# Reading a nanobody's interface with thioredoxin, step by step

The target is thioredoxin from Gammaproteobacteria: MHLVCSHCGAINRSPDDKDISAAKCGKCQEPIYSNSPIDLNDNTFYRYIEKNDLPVIVDFWASWCGPCKAMAPTFEKVASESDSILFAKVNTENAPSVSADAVIRSIPTLIFFHKGREIDRISGGLGEMQLKQWIMQSISKLGE

The starting nanobody, numbered sequentially along its chain, is: EVQLVESGGGLVQAGGSLRLSCVASGITIKFNTLAWYRQPPGNERDWVATIWRGLTSYADSVKGRFTVSRDNAKNTLYLQMNSLEPEDTATYYCWDLARDIWGQGTLVTVSS

Every structure and binding outcome here is a computed prediction, with no affinity measurement behind it.

## Step 1

Q: I'm tempted to drop Gly26→Leu + Leu97→Asp from the panel. Would that mean missing a better binder?

A: No, drop it; predicted binding falls far below that of the reference, the best design so far, which here is the starting nanobody. Binder Gly26 in CDR1 only grazes target Asp17, but Leu97 in CDR3 rests against target Pro55, Ile139 and Leu142. The variant has no reliable modelled placement. Burying a charge in that greasy patch is a plausible cause, though the edits are not tested separately.

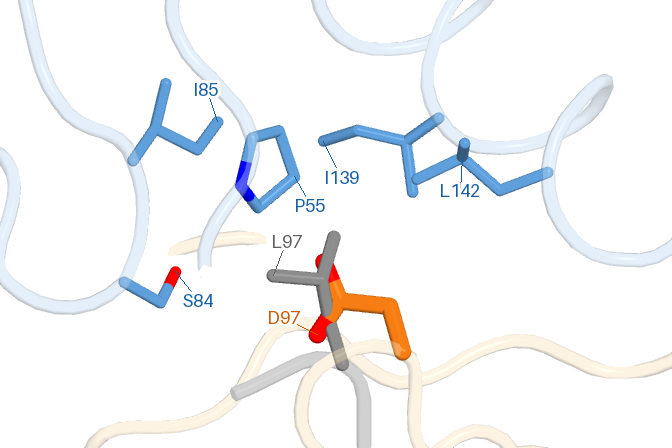
Leu97→Asp beside target Pro55, Ile139 and Leu142, with the old side chain gray, the new one orange and target residues blue. Only one of the repeated predictions is pictured each time, with dashes for its possible hydrogen bonds; the text follows the consensus of the predictions, so the two can differ.

## Step 2

Q: What happens to binding of the target when the binder carries Phe31→Leu + Leu55→Gln?

A: Predicted binding deteriorates sharply, so the reference stays. Binder Phe31 in CDR1 just brushes target Asp83, while Leu55 in CDR2 lies against Lys132 and Met136 on a target helix. Polar glutamine may suit that surface poorly, but with no trustworthy complex to inspect, this is only an inference.

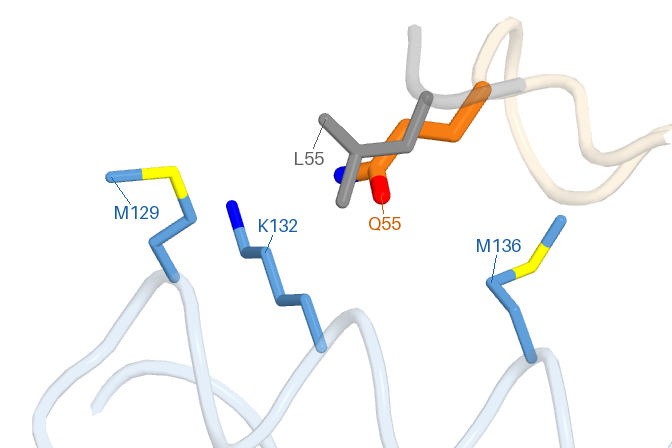
Leu55→Gln near target Met129, Lys132 and Met136.

## Step 3

Q: Would the Leu55→Tyr + Arg99→Ile variant bind the target less well than the reference?

A: Yes, far less well by prediction, and it is set aside. Besides changing the contact with target Lys132 and Met136, it removes the CDR3 arginine that lies against target Met1 and Asp16 and hydrogen-bonds to the backbone of Asp16 and Lys18. Isoleucine's side chain cannot make such bonds. No dependable pose emerges to show which edit matters more.

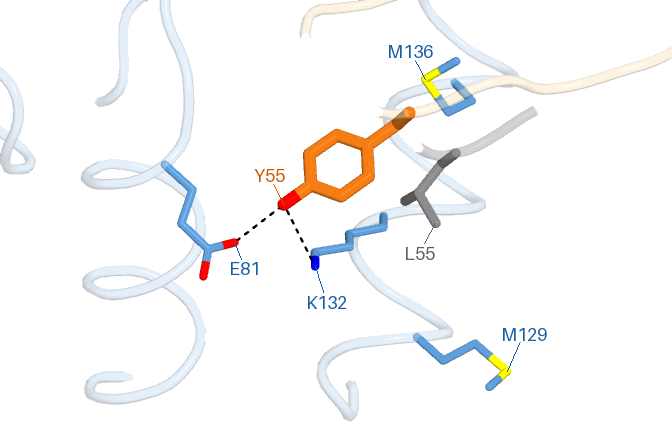
Leu55→Tyr near target Glu81, Lys132 and Met136.

## Step 4

Q: Suppose I leave out Phe31→Leu + Trp52→Ile. Am I missing a better binder?

A: No, leave it out; predicted binding declines. The broad ring of binder Trp52 in CDR2 covers target Lys132, Ile135, Met136 and Ile139, whereas isoleucine reaches only Met136. Binder Leu31 makes no lasting contact, and Arg99 loses its bond to target Lys18. Lost helix coverage with nothing gained in return may explain the decline.

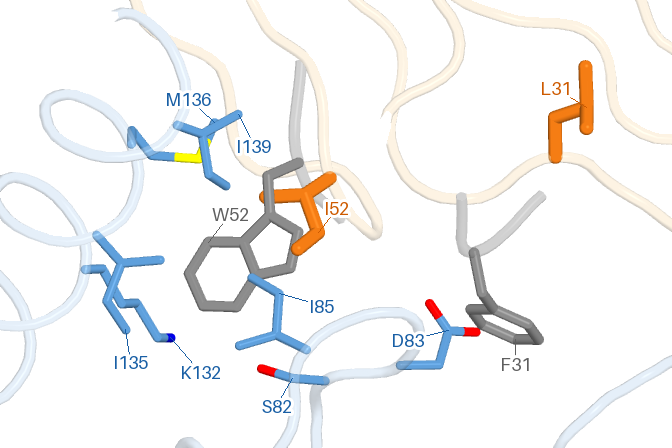
Trp52→Ile and Phe31→Leu with target Asp83, Ile135, Met136 and Ile139.

## Step 5

Q: How does binding respond to Thr50→Ile + Leu55→Ile?

A: It probably stays level, and the reference is unchanged. In CDR2, position 50 trades target Met136 for Ile139, and Ile55 keeps leucine's partners, as suits a similar hydrophobic side chain. Binder Phe31, Trp52 and Arg53 pick up target Asp19, Ser82 and Asp83 respectively, while Arg99 loses its Lys18 bond. Gains and losses appear to cancel.

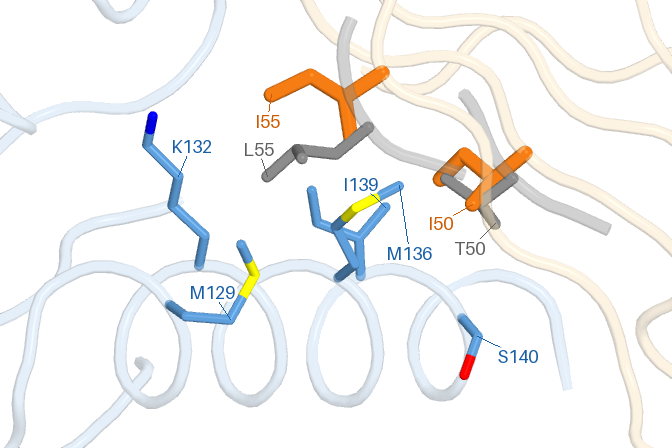
Leu55→Ile and Thr50→Ile beside target Lys132, Met136 and Ile139.

## Step 6

Q: Would Phe31→Asn + Thr50→Trp bind less well than the reference?

A: Yes, much less well in the prediction, so neither edit is kept. Binder Phe31 has only a faint contact to lose, but Thr50 sits directly against target Met136. The variant cannot be placed with confidence; tryptophan may be too bulky so close to the helix.

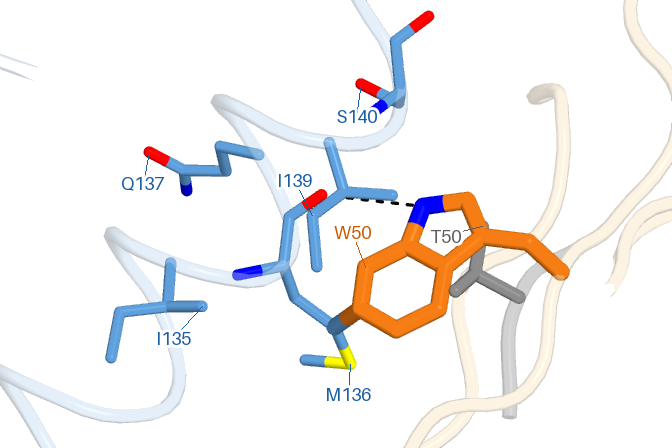
Thr50→Trp near target Met136, Ile139 and Ser140.

## Step 7

Q: I'm tempted to skip Gly26→Asn + Ser57→Leu. Would I lose a better binder?

A: No, it is predicted to bind about the same, and the reference stands. Binder Asn26 skims target Asp17 as glycine does. In CDR2, Leu57 retains serine's contact with target Met136 and extends to Gln137, but the extra hydrophobic reach brings no evident benefit.

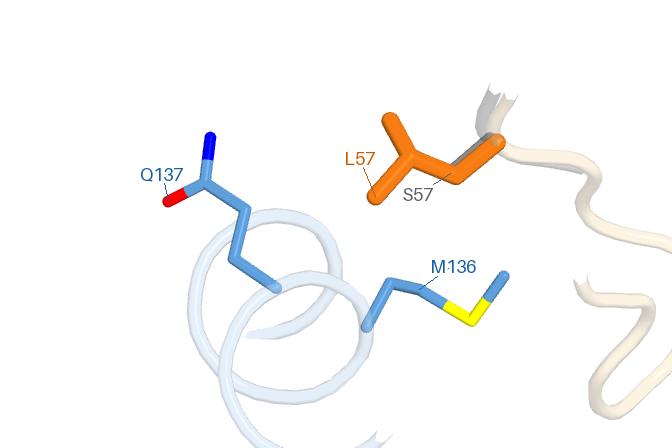
Ser57→Leu beside target Met136 and Gln137.

## Step 8

Q: What happens to binding with Leu55→Met + Leu97→Val?

A: It probably deteriorates, so both leucines stay. Binder Met55 holds target Lys132 but loses Met136, and the shorter Val97 holds Ile139 but loses Pro55 and Leu142. Binder Arg53 gains a salt bridge to target Asp83, while Thr33 and Arg99 lose their bonds to Ser84 and Lys18. The new charge pair apparently cannot offset the thinner interface.

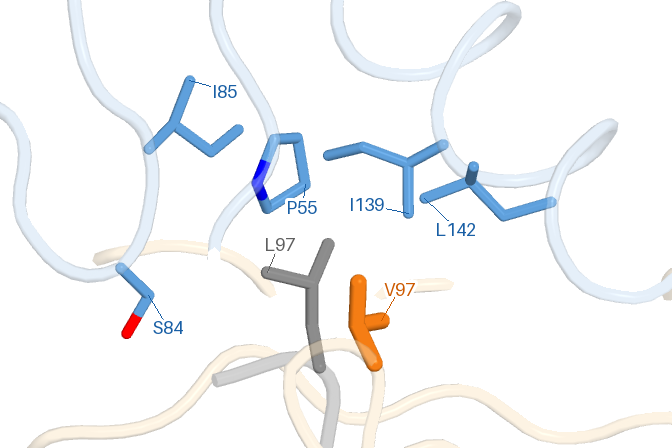
Leu97→Val near target Pro55, Ile139 and Leu142.

## Step 9

Q: Would the Asn32→His + Leu55→Tyr variant bind less well than the reference?

A: Yes, less well according to the model, and it is not carried forward. In CDR1, His32 exchanges a faint contact with target Asp83 for a hydrogen bond to the Asp16 backbone. Binder Tyr55 bonds to target Glu81 and Lys132 but leaves Met136. Binder Phe31 gains target Lys18 and Asp19, and Arg99 swaps its backbone bonds for a salt bridge to Asp16. New polar contacts must compete with water, so they may not repay what is lost.

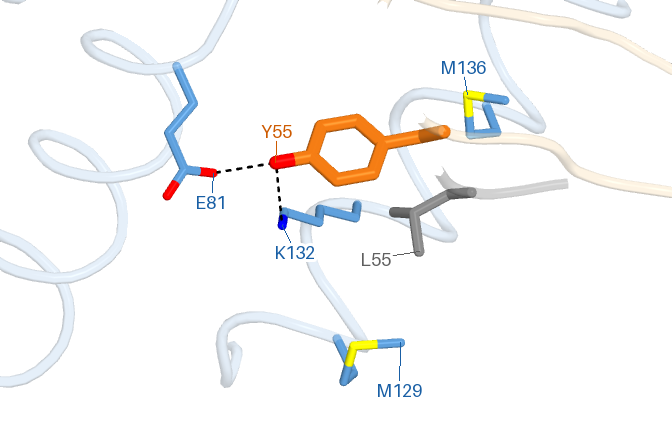
Leu55→Tyr with target Glu81, Lys132 and Met136.

## Step 10

Q: If I drop Phe31→Glu + Arg99→Trp, do I miss a better binder?

A: No, computed binding is about the same, so the reference holds. Binder Glu31 puts a negative charge near target Asp83, which should be unfavorable. Trp99 gives up arginine's backbone bonds but lies against target Met1, Pro15 and Asp16, and its broad ring may compensate.

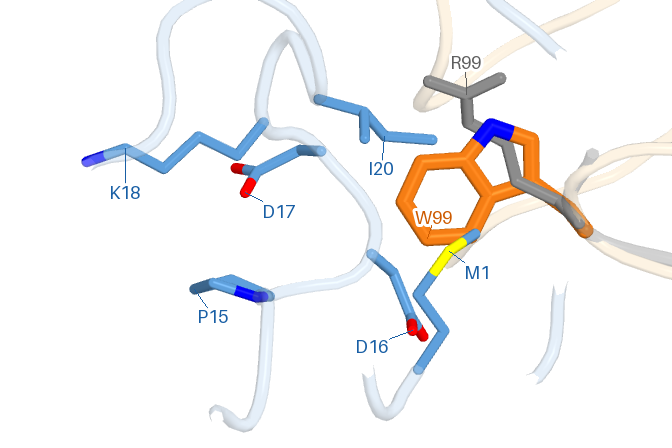
Arg99→Trp beside target Met1, Pro15 and Asp16.

## Step 11

Q: What becomes of binding when the binder carries Arg53→Asn + Ser57→Gly?

A: It probably improves, and this variant becomes the reference. In CDR2, Asn53 preserves arginine's contact and backbone hydrogen bond with target Glu81 and also meets Ser82. Binder Gly57 nearly withdraws from target Met136, Leu55 leaves it, and Thr33 and Arg99 lose their bonds to Ser84 and Lys18. A compact polar residue and a flexible glycine might seat the loop better, but the contacts alone do not explain the gain.

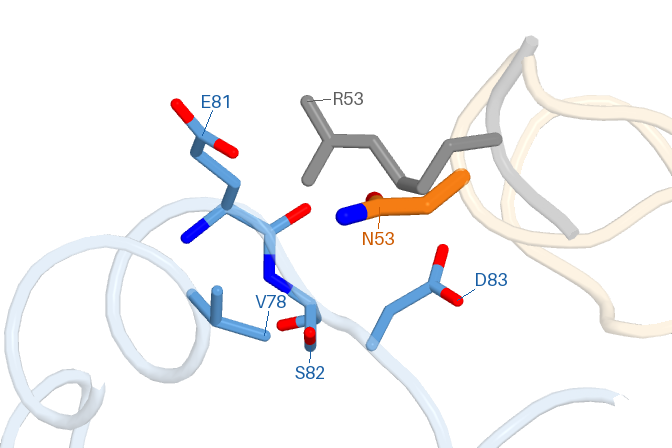
Arg53→Asn near target Glu81, Ser82 and Asp83.

## Step 12

Q: Would Thr50→Phe + Ala98→Arg bind less well than the reference?

A: Yes, far less well by prediction, and both edits are discarded. Binder Phe50 adds target Ile139 to its Met136 contact. In CDR3, Ala98 only brushes target Met1, Leu54 and Ser84, whereas arginine presses against Met1 and bonds to the Lys18 backbone. Binder Leu55 regains Met136, but Thr33 and Leu97 both lose Ile139, suggesting that the added bulk displaces neighbors.

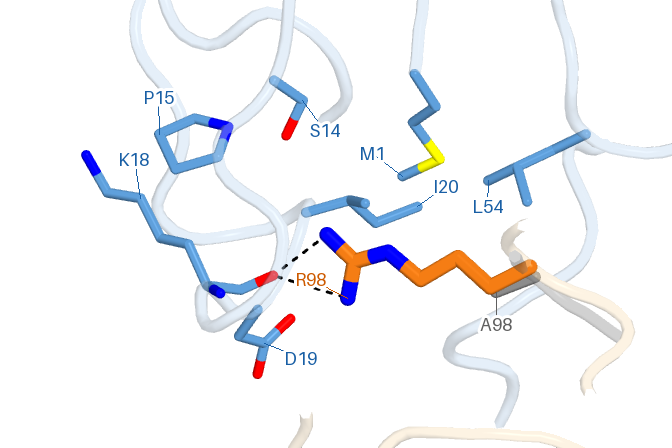
Ala98→Arg near target Met1, Lys18 and Leu54.

## Step 13

Q: I'm tempted to cut Leu97→Phe + Arg99→Ala. Would a better binder go with it?

A: No, cut it; predicted binding declines. Binder Phe97 keeps leucine's hydrophobic partners and adds target Ile85. Ala99, however, no longer holds the target, giving up arginine's contact and backbone bond with Asp16. That loss is the more visible explanation, though phenylalanine is never tested alone.

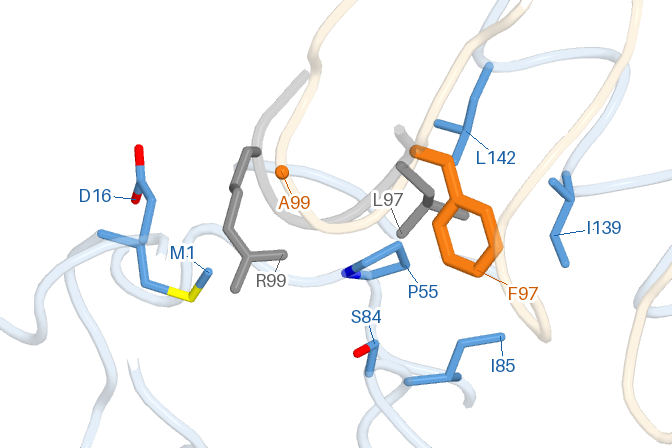
Leu97→Phe and Arg99→Ala with target Asp16, Pro55, Ile85 and Ile139.

## Step 14

Q: What happens to binding when the binder carries Thr28→Asn + Gly54→Arg?

A: Binding probably improves, and both edits enter the reference. Neither binder position 28 in CDR1 nor 54 in CDR2 touches the target consistently, before or after, so contacts do not account for the result. An effect on loop shape or long-range charge is conceivable.

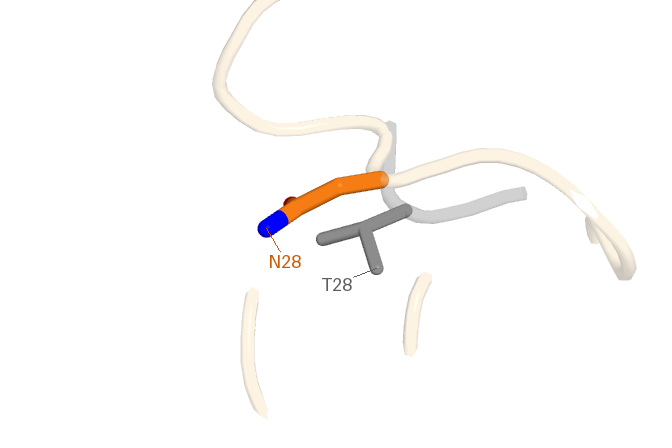
Thr28→Asn, with no target residue close enough to be drawn.

## Step 15

Q: Would Phe31→Trp + Trp52→Met bind less well than the reference?

A: No, it is expected to bind better, and it becomes the reference. Where phenylalanine only grazes target Asp19 and Asp83, binder Trp31 rests against Lys18 and Asp19. Met52 covers less than tryptophan, keeping target Ser82 and Met136 and adding Asp83. Binder Thr33 in CDR1 gains hydrogen bonds to Asp83, though it loses Ile139, and Leu97 loses Leu142.

Step 4 also shrinks position 52, with the opposite predicted result. Flexible methionine, a larger ring at 31 or the intervening edits could make the difference.

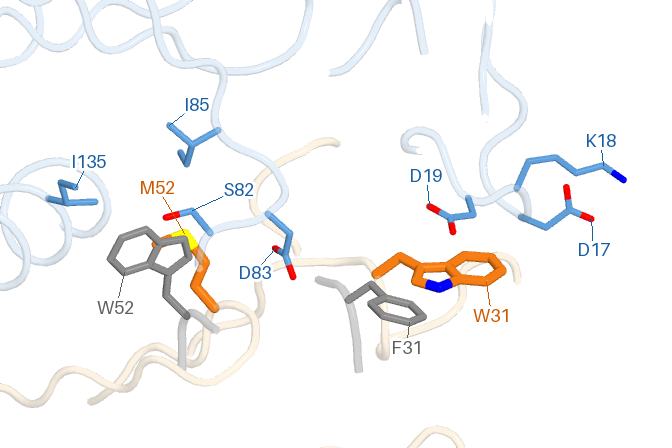
Trp52→Met and Phe31→Trp with target Lys18, Asp19, Ser82 and Asp83.

## Step 16

Q: Suppose I drop Thr50→Val + Ala98→Leu. Would I miss a better binder?

A: No, drop it; predicted binding declines steeply. Binder Val50 still meets target Met136, and Leu98 firms up alanine's faint contacts with Met1 and Asp53. Binder Met52, Asn53 and Leu97 gain target Ile85, Asp83 and Leu142 respectively, but Val2 and Ile27 lose Asp16, and Thr33's backbone loses its bond to Asp83. As in step 12, bulk at 98 may shift the binder, though position 50 again changes too.

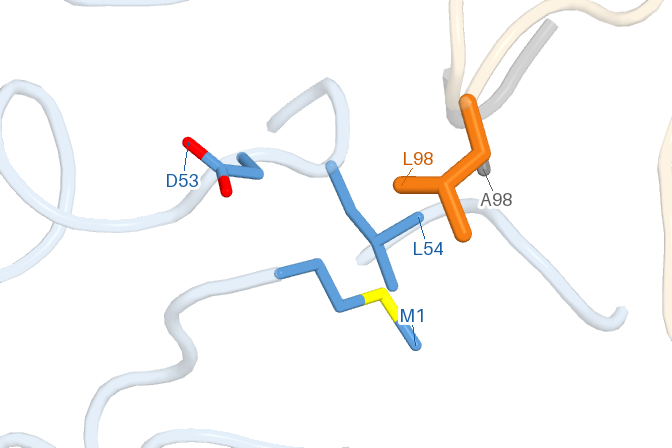
Ala98→Leu near target Met1, Asp53 and Leu54.

## What this target wants

The best design comes from step 15 and carries Thr28→Asn + Phe31→Trp + Trp52→Met + Arg53→Asn + Gly54→Arg + Ser57→Gly. It has a confidently modelled interface and is predicted to bind far better than the start.

Its sequence is: EVQLVESGGGLVQAGGSLRLSCVASGINIKWNTLAWYRQPPGNERDWVATIMNRLTGYADSVKGRFTVSRDNAKNTLYLQMNSLEPEDTATYYCWDLARDIWGQGTLVTVSS

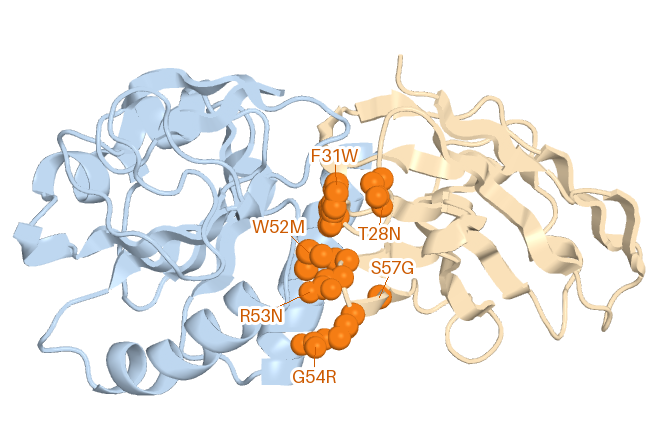
The final complex, with the target pale blue, the binder pale orange and the side chains that differ from the start as orange spheres.

The predictions favor hydrophobic cover for the target helix from Lys132 to Gly143. Binder Trp47, Thr50 and Met52 meet Met136, Leu55 meets Lys132, and Leu97 fills the patch at Pro55, Ile85 and Ile139. Aromatic Tyr37, Trp95 and Trp102 surround the helix end, with Tyr37 bonding to its backbone.

Around target Glu81 to Ser84, they favor compact hydrogen-bonding residues, binder Thr33 and Asn53. At the target loop from Asp16 to Asp19, they favor large side chains, Trp31 and Arg99, with tryptophan apparently tolerated at 99. Binder Asn28, Arg54 and Gly57 accompany predicted gains without a clear contact role.

They argue against aromatic bulk at binder position 50, enlarging Ala98, shortening or charging Leu97, glutamine or tyrosine at 55, and isoleucine or alanine at 99. Because every edit is tested with a partner, each preference remains an inference.